Q: A tyrosine set among charged residues is what catches the eye in this site on the target, deoxycytidine triphosphate deaminase from Deinococcus.
Target sequence: MSIVTHKNLSGAINKGIDSVLIDPLLDESQIGNISVDLRLGYDFLVSIKTRSSYISLDKHGNYRSTTSYFQNTRRDVGDGFLVYPGQLVLTTSLEYVKLPGNIYAEIITRSSYNRLGIRLSTTLQPGFRGCVPIEIANDSNNPVELIIGSRLIQMKLYSIDEDLDYGSSSRKYYGDTSPNSSRASEDYEIALLASMSKKSKIL
The binder is a small helical protein of 75 residues.
Starting binder: MSFEELREAFFEFMEKNGVEKDFLDFLLEEGGDSLSRLRTTFYFFLIEYIEDEGGKKENYERYMKAFREFFKKLQ

Backbone model:
Amino acid sequence: MSIVTHKNLSGAINKGIDSVLIDPLLDESQIGNISVDLRLGYDFLVSIKTRSSYISLDKHGNYRSTTSYFQNTRRDVGDGFLVYPGQLVLTTSLEYVKLPGNIYAEIITRSSYNRLGIRLSTTLQPGFRGCVPIEIANDSNNPVELIIGSRLIQMKLYSIDEDLDYGSSSRKYYGDTSPNSSRASEDYEIALLASMSKKSKIL
Amino acid sequence: MSFEELREAFFEFMEKNGVEKDFLDFLLEEGGDSLSRLRTTFYFFLIEYIEDEGGKKENYERYMKAFREFFKKLQ
């Protein structure tokens, strides 16, 4: 596995249906030497304080839908959006991204925003299609204003030796152009693990 | 120019440039309420159309050319 460099990066992006697709690519300078900058999108799910003392992932227990912990908000490109300390914000990149089956992506905060305490980190499996899902946290003591459309995100592309297609079989966020709340409660092991805790008696 | 005027101009331009009506009909329903959504929806449906709906790969380049030409004129 190797990182795609600038010379290969420019030649690998937007060159046909089988290449890495990134659109809109509003400024060619977004393509750097070893990475591509992506922009903050305009649809947001903002975490809200729940009346419950905690969020349950066990659908058979004290469960509430994860959508009940978020409020949808939309902005326009150029607007400001405040992220408060301790707040979780779900959003997407402005750009639609398609990865071929032999390209893996690492998504992180650009260093200038990382230094303000803005954290994000995720990965895109080979074959990914959609706007890049982003989970933003503010680890600083101060509210940080993010500008919609700013180059907040850094994507690094890695070539792998085989052609993999995870999109068709694990589609949590495949093809989405807006943020989704957590689907962690859909993990089949949560119910299994919850059933292993006590209560079970000899029968 | 309002988004509605822009959207109408976009669909007229794409049709004039030979983009298939069936594809434009898919895009019309899902194109959203902003320029950014129209652009991302175009990519998604063009890829889906070719990969999953039997579209020809050569149409990707033709449709992308028309798409980029439209937005180039707005600059």
What does that tyrosine have around it?

A: It is the target's Tyr96, on a strand. Other strands of the site bring Leu21, Asp23, Asp43, Arg74, Lys98 and Arg129, and loops add Gly16, Ile17, Asp18, Tyr42 and Thr177. So the site offers greasy patches and charges of both signs. All of this is computational: no binder here has been made or tested, and both the structures and the effects on binding are predictions. The starting binder is not placed reliably on the target, so its contacts can't be read.

Q: The first mutant joins Ser34→Asn/Phe44→Trp/Glu48→Ala/Glu61→Ser. Residue 34 is in a loop, 44 and 48 are on helix 3, and 61 is on helix 4. No contacts are known for the old residues. Should this be considered a gain-of-binding mutant, by prediction?

A: No, predicted binding is neutral, and the starting binder stays the reference. The mutant has no dependable placement either, so the contacts can't say whether the four edits do nothing or offset one another.

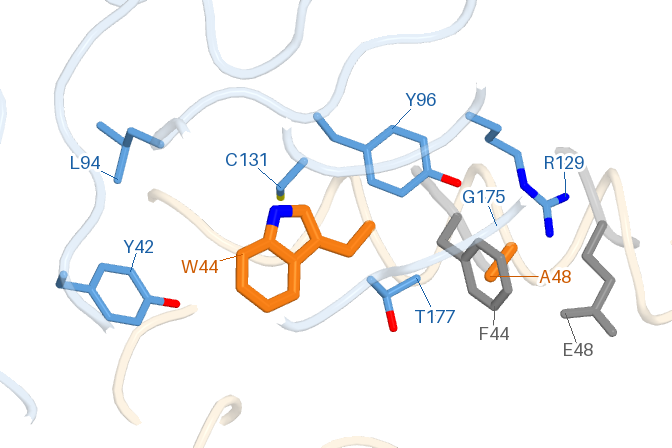
Phe44→Trp and Glu48→Ala near the target's Tyr96, Arg129 and Thr177, with old side chains in gray, new ones in orange and target residues in blue. In every panel, a dashed line is a polar contact in that particular model; the text counts only contacts that most of the models share.

Q: Now a single edit on helix 3, Glu51→Gln. The old glutamate's partners are still unknown. If we swap it in, is the binder expected to hold the target any differently?

A: Yes, it is predicted to lose hold, so the reference stays. No contacts can be read for the glutamine. The two side chains are close in size, so the lost negative charge is the likely reason.

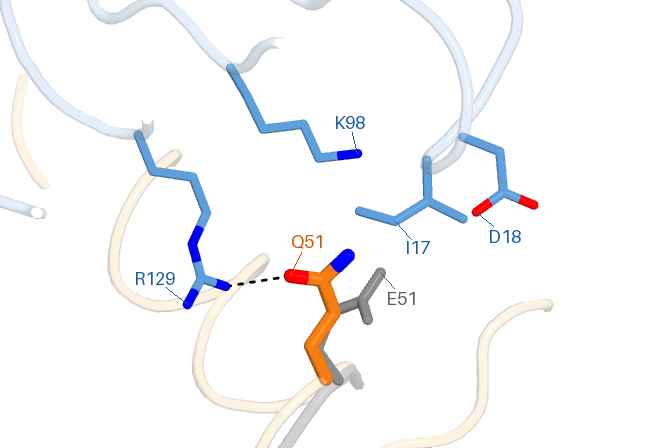
Glu51→Gln, drawn with the target's Ile17, Asp18, Lys98 and Arg129.

Q: Arg39→Tyr/Ile47→Trp puts two aromatic rings on helix 3, again with no readable contacts beforehand. I'm curious whether this mutant is predicted to leave the target bound more firmly than the reference does.

A: No, less firmly, and the reference is kept. The new pose is uncertain too. Tryptophan is much bulkier than isoleucine and tyrosine lacks arginine's charge, but nothing here separates the two edits.

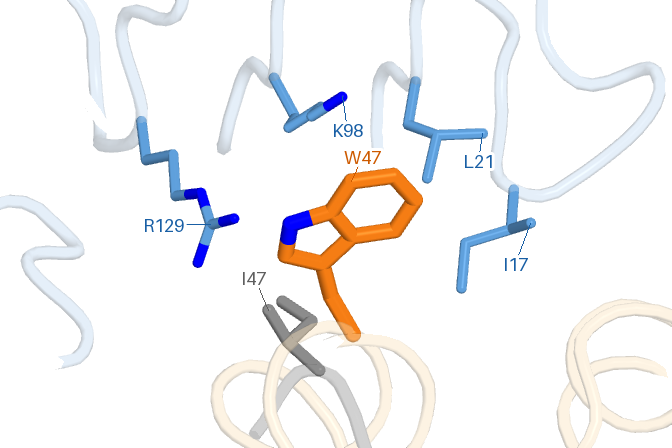
Ile47→Trp, with the old binder laid onto the new pose, beside the target's Ile17, Leu21, Lys98 and Arg129.

Q: Next comes Phe44→Lys/Met64→Tyr, on helices 3 and 4. The old phenylalanine and methionine have no known contacts. Is this mutant modelled as a weaker or stronger partner for the target?

A: Stronger, it appears, and it becomes the reference. The pose is now readable. Lys44 lies against the target's Tyr96 and Thr177, while Tyr64 touches the target's Asp23 and hydrogen-bonds to it. A polar ring probably suits that aspartate better than methionine does, though the edits share the credit.

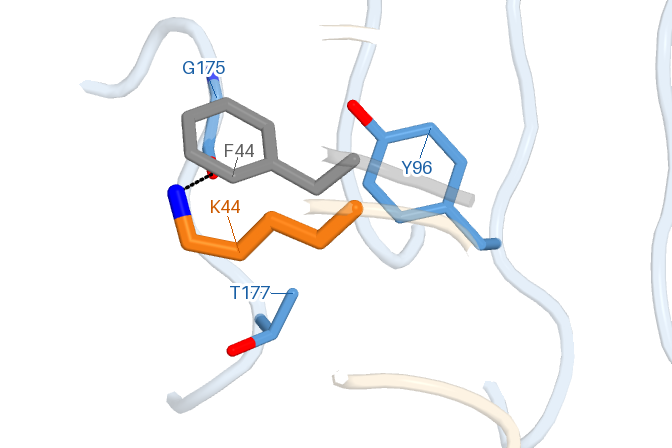
Phe44→Lys beside the target's Tyr96, Gly175 and Thr177.

Q: With contacts to go on, take Tyr43→Asn/Glu48→Asp/Glu51→Asp/Tyr60→Glu. Tyr43 rests on the target's Leu21, Asp23 and Tyr96, and Tyr60 on its Gly16, Ile17 and Leu21. Glu51 forms salt bridges with the target's Lys98 and Arg129, and Glu48 only grazes Arg129. Should this count as a gain-of-binding mutant in the predictions?

A: No, it is predicted to lose binding, by a wide margin, and the reference stands. None of the four new residues has a trustworthy contact. Two aromatic rings leave a partly greasy surface, which probably hurts, but the shares can't be divided.

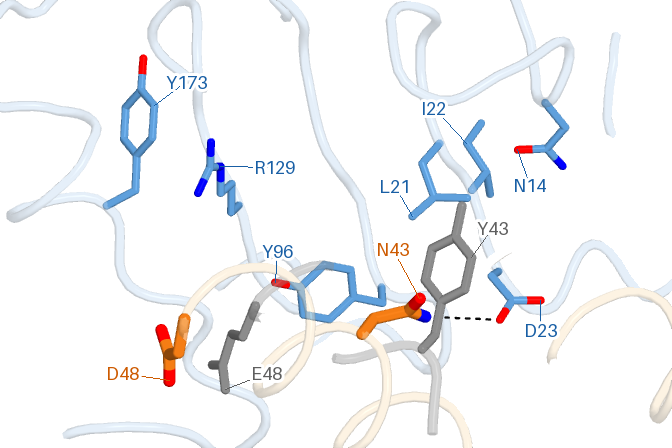
Tyr43→Asn and Glu48→Asp near the target's Leu21, Asp23, Tyr96 and Arg129.

Q: Asp25→Lys/Gly31→Ser/Ser36→Ile/Lys44→Phe returns residue 44 to its starting identity. Lys44 covers the target's Tyr96 and Thr177, Ser36 touches its Tyr42, and Asp25 and Gly31 make no steady contact. If we swap these in, does the model expect a different hold?

A: Yes, a poorer one, so the reference is unchanged. The placement becomes unreliable. Losing the charged Lys44 may contribute, but with three companions that remains a guess.

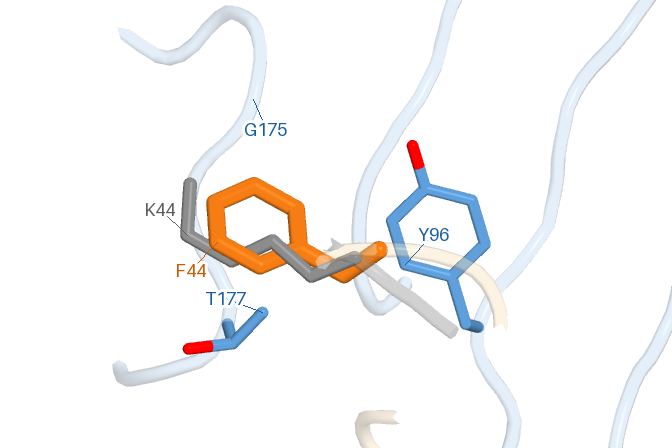
Lys44→Phe beside the target's Tyr96, Gly175 and Thr177.

Q: Then Arg37→Glu/Ile47→Gln/Lys57→Tyr/Glu61→Leu. Arg37 pairs with the target's Asp43, leans on its Tyr42 and Arg74, and hydrogen-bonds to Tyr42 through its own backbone. Ile47 covers the target's Leu21 and Lys98. Lys57 touches Ile17 and pairs with Asp18, and Glu61 skims Gly16 and Ile17. Would this mutant be predicted to bind the target more firmly than the reference?

A: No, far less firmly, and the reference holds its place. No contact of the new residues can be trusted. A likely reason is charge: Glu37 would face Asp43 with the same sign, and Tyr57 can't pair with Asp18.

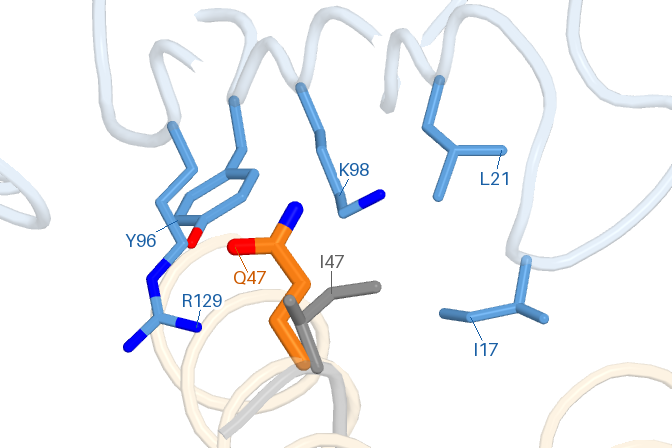
Ile47→Gln, laid onto the earlier design's pose, near the target's Leu21, Tyr96, Lys98 and Arg129.

Q: Arg37→Leu/Ile47→Gln/Ile50→Val/Asp52→Thr revisits two of those helix 3 positions. Arg37 and Ile47 have the contacts just described, Ile50 sits on the target's Ile17, and Asp52 pairs with its Arg129. Is this mutant a weaker or stronger partner, as computed?

A: Weaker, it appears, and by a lot, so the reference remains. The new side chains have no dependable partners. Two salt bridges, to the target's Asp43 and Arg129, lose their charged binder residue, a plausible part of the cost.

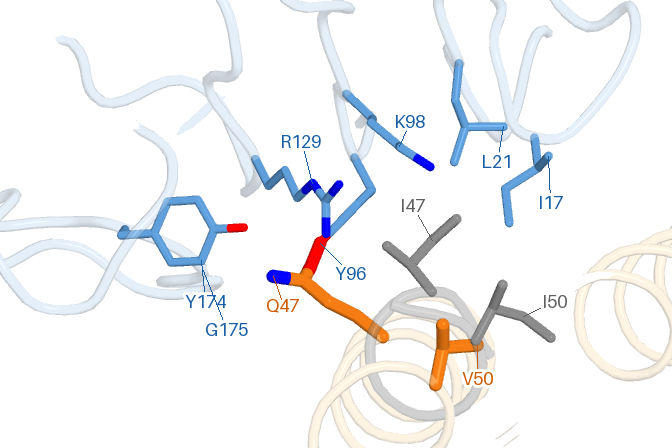
Ile47→Gln and Ile50→Val near the target's Ile17, Leu21, Lys98 and Arg129.

Q: Gentler swaps now: Ile50→Leu/Glu61→Asp. Ile50 rests on the target's Ile17, while Glu61 has only a glancing touch on Gly16 and Ile17. Should this be considered a gain-of-binding mutant, going by the predictions?

A: No, it is predicted to lose binding, and the reference stays. Neither new residue has a readable contact. Both edits preserve the type of side chain, so a difference in shape or length may matter, but the contacts don't settle it.

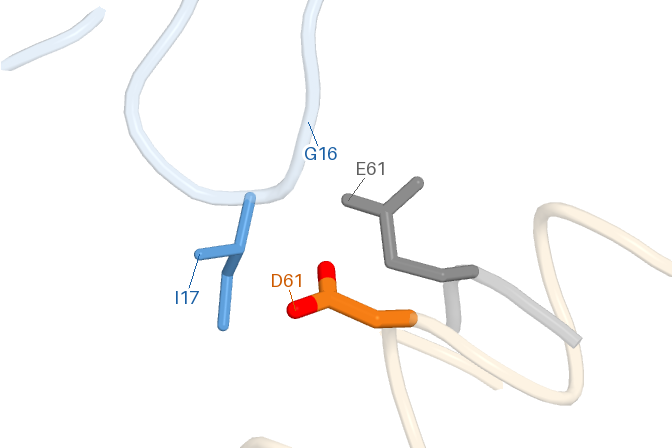
Glu61→Asp beside the target's Gly16 and Ile17.

Q: Glu51→Lys/Tyr60→Lys adds two positive charges. Glu51 pairs with the target's Lys98 and Arg129, and Tyr60 packs against its Gly16, Ile17 and Leu21. If we swap these in, is the binder's predicted hold any different?

A: Yes, it is much weaker, and the reference is retained. The pose can't be relied on. Lys51 would carry the same charge as Lys98 and Arg129, so repulsion is a likely factor, alongside the loss of the Tyr60 ring.

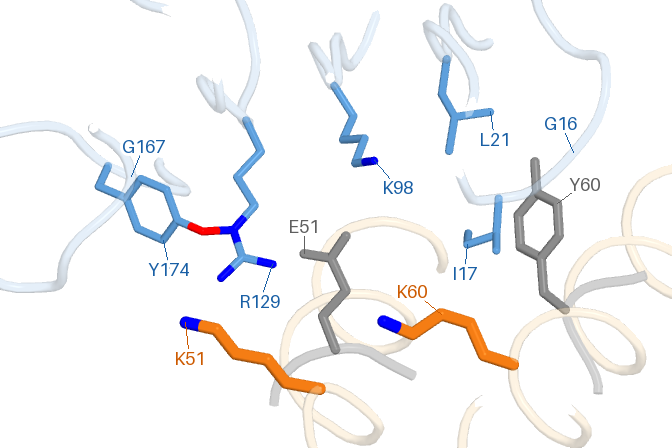
Glu51→Lys and Tyr60→Lys near the target's Ile17, Leu21, Lys98 and Arg129.

Q: Tyr60→Leu, alone, tests that helix 4 position with a greasy side chain in place of the ring on Gly16, Ile17 and Leu21. Is it predicted to leave the target bound more firmly than the reference does?

A: No, less firmly, and the reference is kept. Leu60 finds no steady contact. Elsewhere, Lys44 loses the target's Tyr96 and Glu51 loses Lys98, while Glu61 packs on Ile17 but comes near the like-charged Asp18. Tyr64 does gain a hydrogen bond to the backbone of Asn14. Leucine is probably too small to replace the ring.

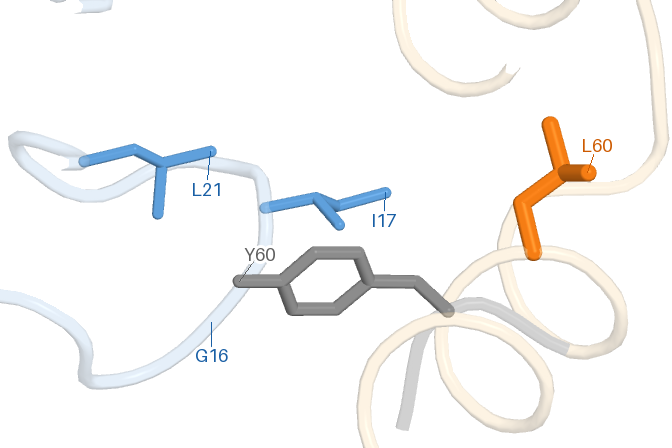
Tyr60→Leu beside the target's Gly16, Ile17 and Leu21.

Q: Arg39→Lys/Lys57→Leu touches two salt bridges. Arg39 pairs with the target's Asp23; Lys57 pairs with Asp18 and lies on Ile17. Is this mutant modelled as a weaker or stronger partner?

A: Weaker, it appears, and heavily so; the reference doesn't move. No reliable contacts remain to read. Leu57 has no charge to offer Asp18, a likely cost, whereas Lys39 keeps its charge and its effect is unclear.

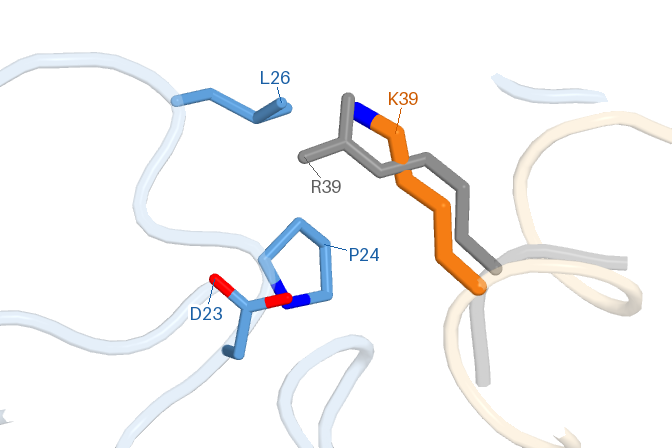
Arg39→Lys near the target's Asp23, Pro24 and Leu26.

Q: Consider Ser36→Ile/Tyr43→His/Ile47→Leu/Gly55→Leu. Ser36 touches the target's Tyr42, Tyr43 covers Leu21, Asp23 and Tyr96, Ile47 covers Leu21 and Lys98, and Gly55, in a loop, touches nothing steadily. Should this be considered a gain-of-binding mutant, as predicted?

A: Yes, it is predicted to gain binding, and it becomes the reference. His43 keeps its predecessor's contacts and adds a hydrogen bond to the target's Asp23. Ile36 reaches Pro24 and Leu94, and Leu47 reaches Tyr96, Lys98 and Arg129. Leu55 still has no steady partner. Some contacts of Arg37, Lys44 and Glu51 fade, while Thr40 and Tyr64 gain some. The added greasy contact probably helps, but no single edit can claim the result.

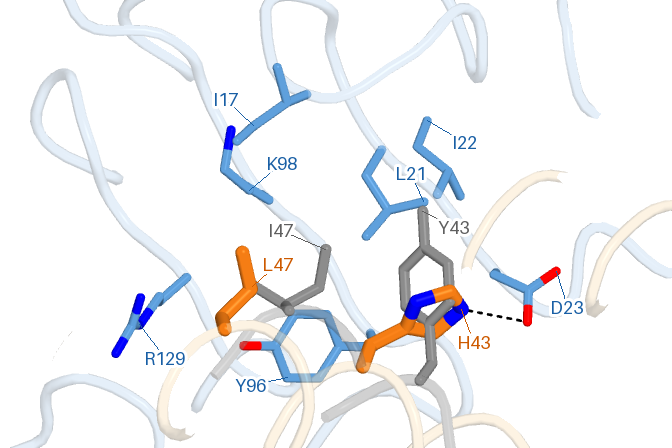
Tyr43→His and Ile47→Leu near the target's Leu21, Asp23, Tyr96, Lys98 and Arg129.

Q: From there, Asp33→Glu/His43→Tyr/Leu47→Lys/Glu61→Arg. Asp33 skims the target's Arg74, and His43 and Leu47 have the contacts you just gave. Glu61 now touches Gly16, and its side chain hydrogen-bonds to the backbone of Ile17. Does the model expect these swaps to change the hold?

A: Yes, for much the worse, so the reference stays. The new residues have no settled contacts. Lys47 would bring a positive charge towards the target's Lys98 and Arg129, a likely problem, though three other edits came with it.

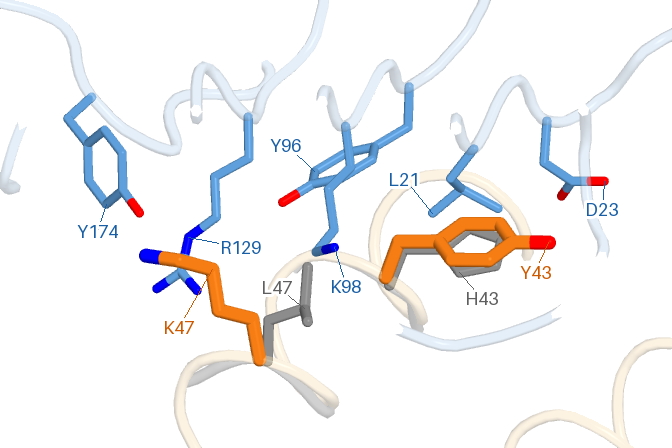
His43→Tyr and Leu47→Lys, laid onto the earlier design's pose, near the target's Asp23, Tyr96, Lys98 and Arg129.

Q: Ser34→Asp is a lone edit in the loop before helix 3, where the serine has no steady contact. Is it predicted to leave the target bound more firmly than the reference does?

A: Yes, more firmly, and it is the new reference. Asp34 forms a salt bridge with the target's Arg74, and it touches and hydrogen-bonds to Tyr42. As the only change, it earns the credit, and the new negative charge opposite Arg74 is the likely reason.

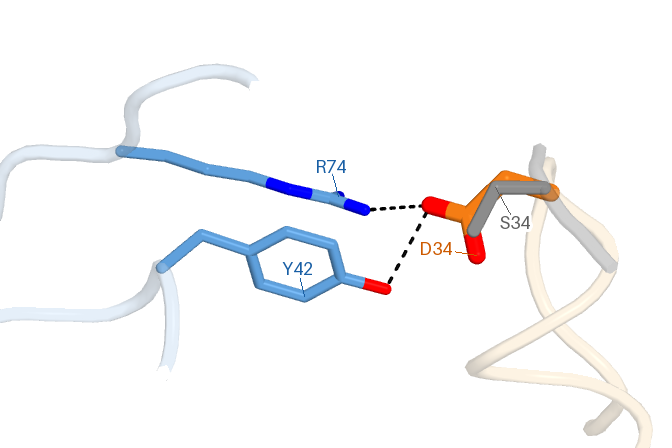
Ser34→Asp beside the target's Tyr42 and Arg74.

Q: Thr40→Val/Asn59→Asp/Glu61→Asp/Phe67→His spans helices 3 and 4. Thr40 lies on the target's Tyr96 and Cys131, Asn59 touches nothing steadily, Glu61 hydrogen-bonds to the backbone of Ile17, and Phe67 packs on Asp23. Is this mutant a weaker or stronger partner, as predicted?

A: Stronger, it appears, and it becomes the reference. Val40 keeps both contacts, Asp59 still has none, and Asp61 and His67 only graze the target. Ile36 trades Pro24 for Tyr42, and Tyr64 loses Gly16 and Leu21. On balance contacts are lost, so they don't explain the gain.

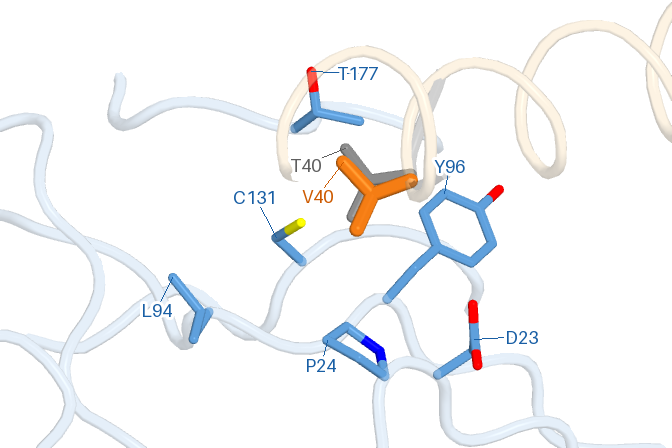
Thr40→Val near the target's Leu94, Tyr96, Cys131 and Thr177.

Q: Which design stands as the best, then?

A: That same mutant. It ranks far above the starting binder, and its predicted interface is a confident one.
Best design: MSFEELREAFFEFMEKNGVEKDFLDFLLEEGGDDLIRLRVTFHKFLLEYIEDEGLKKEDYDRYYKAHREFFKKLQ

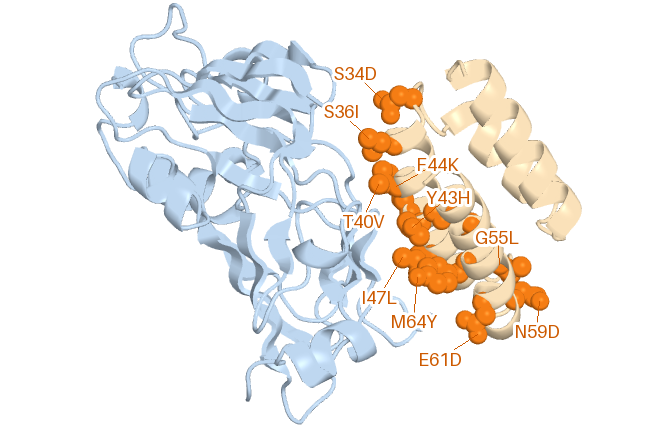
The whole final complex, with the target in pale blue, the binder in pale orange and the side chains that differ from the start as orange spheres.

Q: So what does this target want from a binder?

A: The predictions favor a greasy centre ringed by matched charges. At the centre, residue 47 favors a mid-sized greasy side chain: leucine fits, while mutants with tryptophan, glutamine or lysine there all fall back. Residue 43 favors a ring that can also bond to the target's Asp23, with histidine in the best design. Residue 60 wants its tyrosine on Gly16 and Ile17, since leucine alone costs binding. Isoleucine at 50 goes with the better designs.

Around that, position 34 wants an aspartate for Arg74, and position 51 a glutamate for Arg129; both have support from single edits. Arg37 for Asp43, Arg39 for Asp23 and Lys57 for Asp18 look worth keeping, though they were only changed in company. Lys44, against Tyr96 and Thr177, carries similar doubt. Residue 61 tolerates aspartate in the best design.

What to avoid is positive charge facing Lys98 and Arg129, negative charge facing Asp43, and the loss of the ring at 60.